Side-chain swaps in a minibinder against a bacterial TUDOR domain protein

The target was the hypervirulence associated protein TUDOR domain-containing protein from Alphaproteobacteria.

Target sequence: MSKTYNKGTTVEWEWGNGTAKGEVQESFTEEVERQIDGNSVKRNADQDNPAYMIEQSDGSRVLKSHSELRKA

Starting minibinder: SSVKELLRDFLEKLSLKEAREVMRGLNKNPVDFVEAVRKLAKKRGIDVKRLVREINKMIAQDGDEAAAIFGAVINEVLKKKEKKHHHD

Modelled complex:
């Protein structure tokens, strides 16, 4: 809890020359693999650097590590 | 075909103005990028289901690297179209 973003939190990350953002849907403290738009996407995670499933405004989803994110 | 080949092939079917619109979307965020691709594909009657799926895979996995890769492809096509436009 103190080290993770709660479900519903808006977060942002670097995207080329701009900034991407989305809403946290789920967090993981161990390696996660999910189907995103028919693709298998995998991300390492642990208690020090959890991973998150994030939903963007068009409904698309990404997996991101805590270290890549900031609260928007 | 790789996502780079798919994107290049799609962009080559667009006008210079439309290709610039795709670059503007890319420079803002991934949602605007994909929306520009979908919108222009619909306008031109181009099937981009596979292209969009491959784009979304890269965005979901490593968005910052994806942005650089897509930017390089779009810039390559823009430079080609700009030279052709001047020689018309």
């Amino acid at each position: 809890m103190s080290k993770t973003y709660n479900k519903g939190t808006t977060v942002e990350w670097e995207w080329g020359n701009g900034t991407a953002k989305g809403e946290v849907q789920e967090s993981f403290t161990e390696e996660v693999e999910r189907q995103i738009d028919g693709n298998s996407v995998k991300r390492n995670a642990d208690q020090d650097n959890p991973a998150y499933m994030i939903e963007q405004s068009d409904g698309s989803r990404v997996l991101k590590s805590h270290s890549e994110l900031r609260k928007a | 075909s790789s996502v780079k080949e798919l994107l290049r092939d799609f962009l080559e079917k667009l006008s210079l103005k439309e290709a610039r619109e795709v670059m503007r979307g890319l420079n803002k965020n991934p949602v605007d990028f994909v929306e520009a691709v979908r919108k222009l594909a619909k306008k031109r009657g181009i099937d981009v289901k596979r292209l969009v799926r491959e784009i979304n895979k890269m965005i979901a996995q490593d968005g910052d690297e994806a942005a650089a890769i897509f930017g390089a492809v779009i810039n390559e096509v823009l430079k080609k179209k700009e030279k052709k436009h001047h020689h018309d």

Every structure and binding outcome here was predicted from a modelled interface, not measured.

The first design swapped N to R at position 56, in the binder's fourth helix, where the asparagine hydrogen-bonded to target D37. Grafting it on improved the predicted grip. R56 formed a salt bridge with target D58, so a long, positive side chain probably suited this acidic patch. The swap was carried forward.

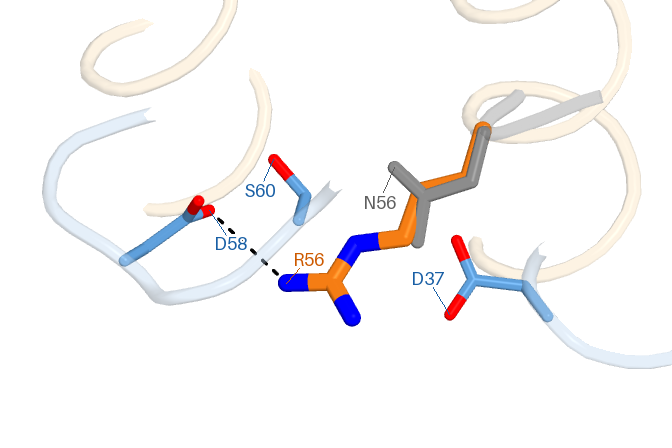
N to R at position 56 with target D37, D58 and S60; the old side chain is gray, the new one orange and target residues blue. In every panel, a dashed line is a polar contact in that particular model; the description keeps to bonds found in a majority of the models.

Next came P to V at position 30, in the third helix, where the proline rested against target W15 and A20. Checked in silico, it looked like a large downgrade. No reliable binding mode emerged, suggesting that proline's compact ring or its restraint on the backbone mattered.

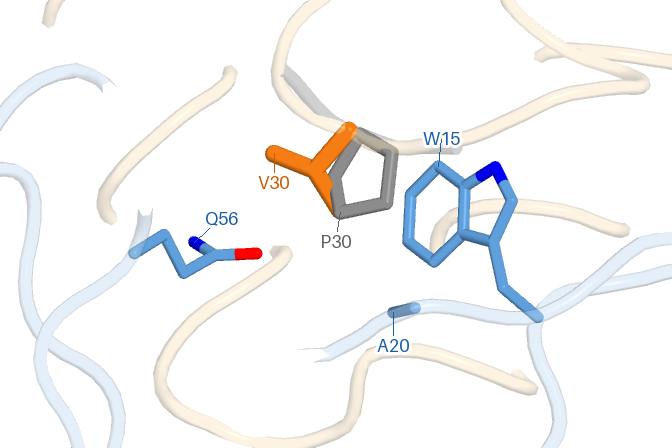
P to V at position 30, overlaid on the earlier pose, with target W15, A20 and Q56.

N to L at position 29 changed a loop residue that only grazed target W15, T19 and A20. With leucine engineered in, the binder was predicted to be a far looser partner. Its placement became uncertain, perhaps because asparagine supported a loop shape that leucine could not.

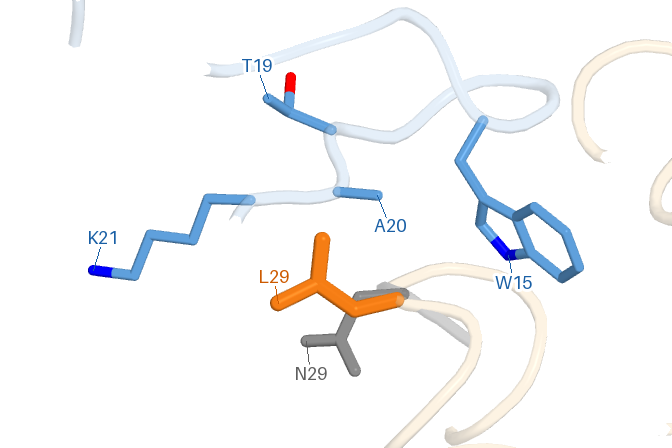
N to L at position 29, overlaid on the earlier pose, with target W15, T19, A20 and K21.

Another design replaced the proline lying against target W15 and A20, with P to I at position 30. Predicted binding went down sharply, and the model could not settle on a complex. Isoleucine, like valine, is hydrophobic and beta-branched, so greasiness alone apparently could not replace the ring.

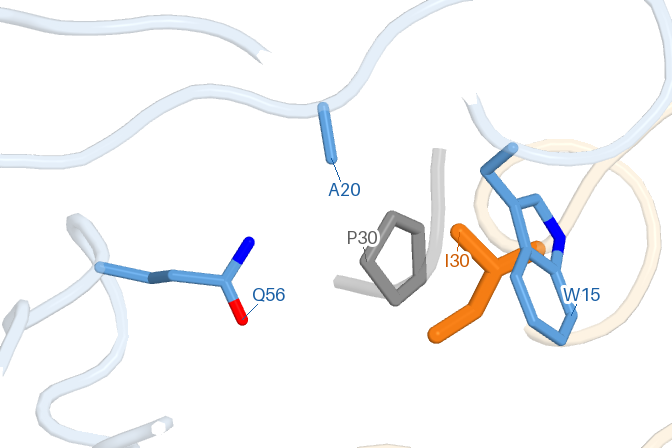
P to I at position 30 with target W15, A20 and Q56.

R to Y at position 56 put an aromatic ring where arginine had paired with target D58. Swapping it in left a much weaker predicted binder than the best design so far. There was no dependable docking, and tyrosine's uncharged bulk was probably a poor match for the aspartates.

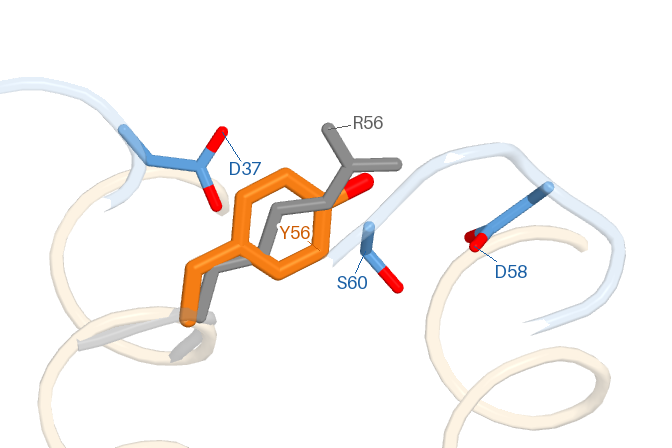
R to Y at position 56, overlaid on the earlier pose, with target D37, D58 and S60.

R to K at position 53, in the fourth helix, altered a residue in faint contact with target D37 and N39. The graft left the computed grip about unchanged. K53 leaned on target N39 and hydrogen-bonded to it through the binder's backbone, but either positive residue seemed to serve. R53 stayed.

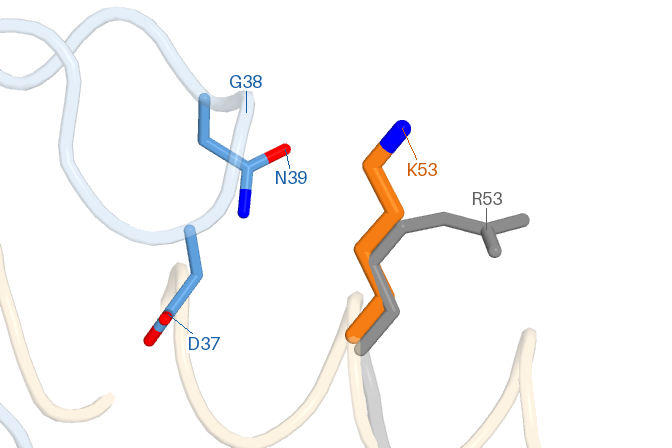
R to K at position 53 with target D37, G38 and N39.

R to A at position 56 cut the partner of target D58 back to a methyl group. In silico, this looked like a major downgrade. The binder had no trustworthy placement, plausibly because alanine offered neither arginine's salt bridge nor asparagine's hydrogen bond.

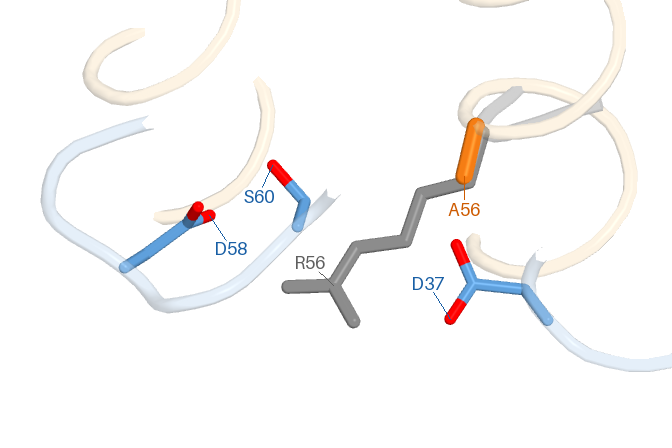
R to A at position 56, overlaid on the earlier pose, with target D37, D58 and S60.

In the fifth helix, A to Y at position 67 enlarged a residue that sat against target W15. The target was predicted to find this design a tighter partner. Y67 reached both W15 and G16 of the target, and the broader cover probably explained the gain. Elsewhere, binder K28 lost a backbone hydrogen bond with target T19, and binder A66 eased off W15. Y67 was kept alongside R56.

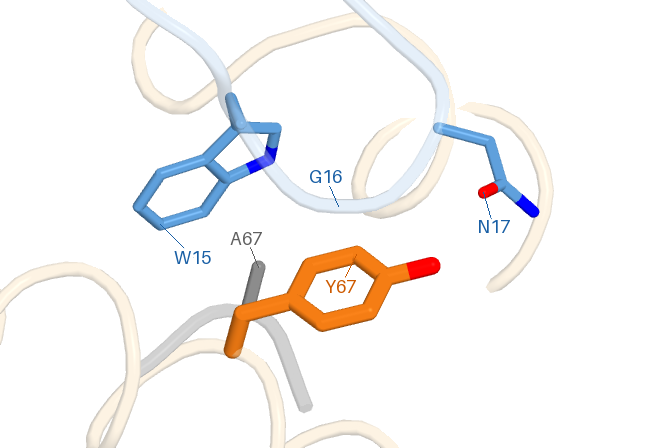
A to Y at position 67 with target W15, G16 and N17.

Q to I at position 61, in the fourth helix, changed a side chain lying against target V41. With it applied, predicted binding stayed roughly flat. Isoleucine met the same valine, suggesting that either side chain supplied enough nonpolar surface. Q61 was retained.

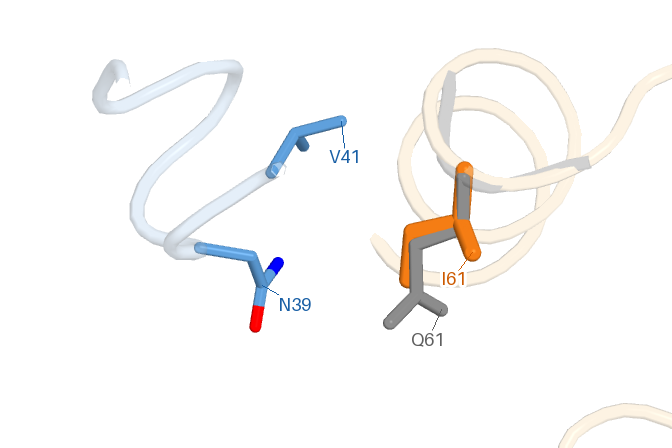
Q to I at position 61 with target N39 and V41.

G to P at position 63 replaced a fifth-helix glycine that skimmed target W15. The swap left a far weaker binder in the prediction. No convincing complex formed, possibly because proline distorted the helix or crowded the tryptophan.

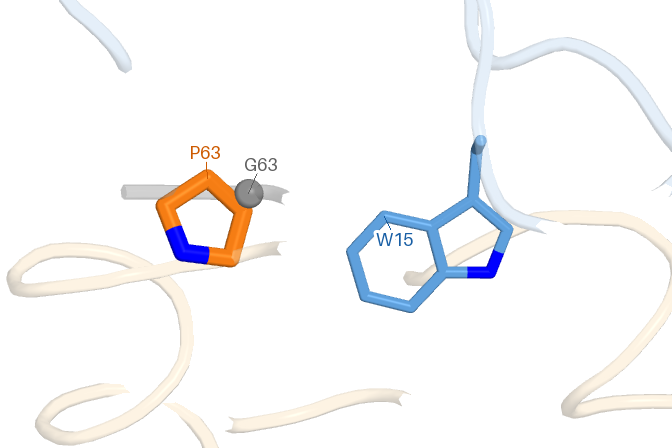
G to P at position 63 with target W15.

A to F at position 66, in the same helix, added a ring where alanine lightly brushed target W15. Grafting it onto the best design so far greatly loosened the modelled grip. F66 made no consistent target contact, while binder D62 came close to the similarly negative target E68. The extra bulk may have shifted the helix into a less favorable position.

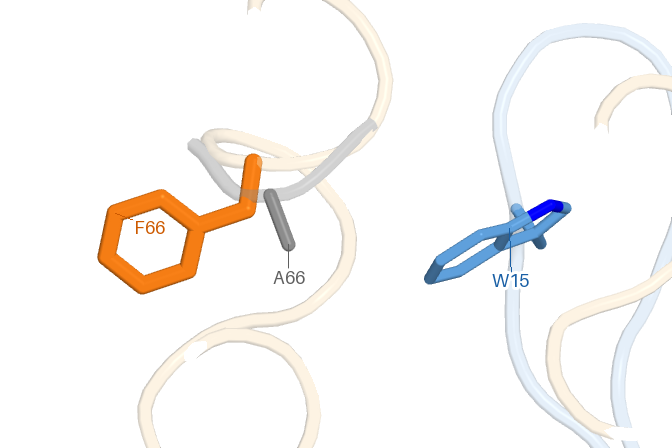
A to F at position 66 with target W15.

N to L at position 27, in the second helix, changed a residue at the fringe of target W15 and G18. Checked computationally, it looked like a wash. Leucine made the same faint contacts, so this side chain probably contributed little. N27 stayed.

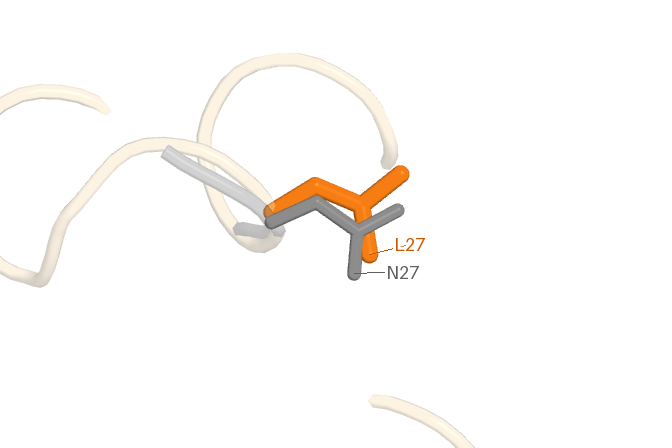
N to L at position 27, with no target residue near enough to draw.

Next door, L to F at position 26 replaced a leucine that pressed on target W15 and hydrogen-bonded to it through the binder's backbone. Engineering this in gave a tighter predicted partner. F26 kept both interactions, so the contacts alone did not explain the gain, though an aromatic ring may have fitted the tryptophan better. F26 joined R56 and Y67.

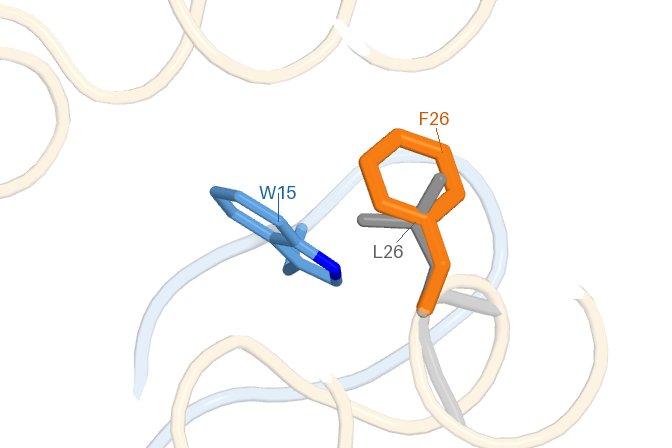
L to F at position 26 with target W15.

N to Q at position 29 lengthened the loop residue that skirted target W15, T19 and A20. Once it was applied, computed binding fell steeply. Q29 kept those slight contacts and also grazed target K21, which hardly accounted for the drop. Since leucine also fared badly, the loop probably depended on asparagine's particular geometry.

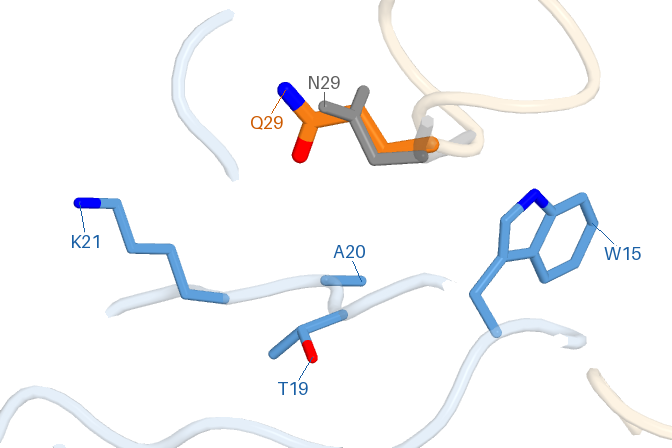
N to Q at position 29 with target W15, T19, A20 and K21.

Y to E at position 67 put an acid in place of the ring covering target W15 and G16. Swapping it in left a much weaker predicted binder. E67 still touched both and added a hydrogen bond to the G16 backbone, but binder Q61 lost its bond to the backbone of target K42. Alanine and tyrosine are both neutral, so partly burying a charge beside the tryptophan may have cost more than the new bond returned.

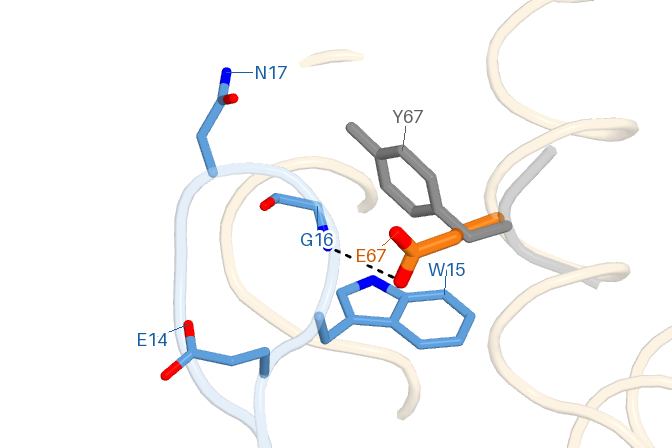
Y to E at position 67 with target E14, W15, G16 and N17.

R to A at position 56 was then tried with F26 and Y67 present, again replacing the arginine paired with target D58. This graft loosened the predicted grip severely. The binder could not be placed with confidence, so the added aromatics apparently did not make up for the missing polar contact.

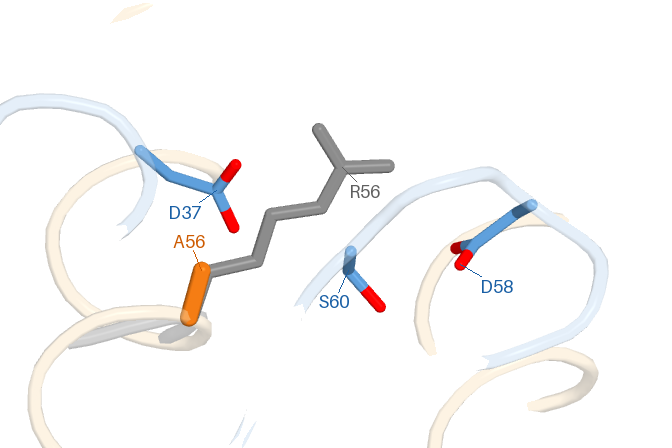
R to A at position 56, overlaid on the earlier pose, with target D37, D58 and S60.

The best design overall combined L to F at position 26, N to R at position 56 and A to Y at position 67. It was predicted to bind far better than the start, with a confidently modelled interface.

Final sequence: SSVKELLRDFLEKLSLKEAREVMRGFNKNPVDFVEAVRKLAKKRGIDVKRLVREIRKMIAQDGDEAYAIFGAVINEVLKKKEKKHHHD

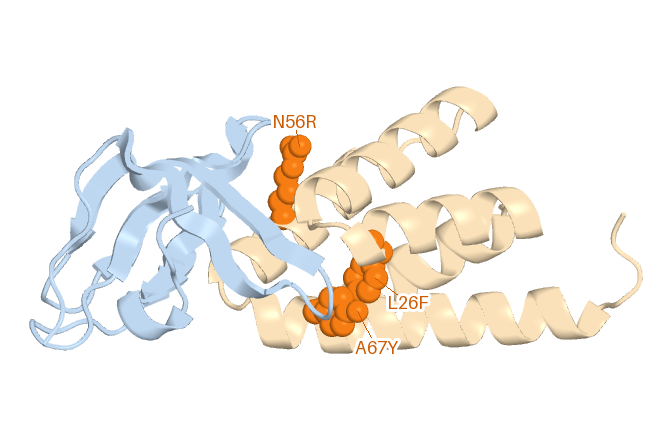
The final complex, with the target pale blue, the binder pale orange and side chains that differ from the start as orange spheres.

The predictions favored a binder that surrounded target W15 with nonpolar surface: aromatics at positions 26 and 67, proline at 30 and a small alanine at 66, alongside the untested I59. They also favored arginine at 56, facing target D58. Binder V31, K57 and A60 made further contacts, including a backbone hydrogen bond between A60 and target L63, but were never varied. Position 61 accepted glutamine or isoleucine against target V41, and positions 27 and 53 tolerated the swaps tried.

The choices to avoid, by these predictions, were valine or isoleucine at 30, alanine or tyrosine at 56, phenylalanine at 66 and glutamate at 67. Binder N29 and G63 were also best kept, despite their slight contact with the target: leucine or glutamine at 29 and proline at 63 all carried large predicted penalties.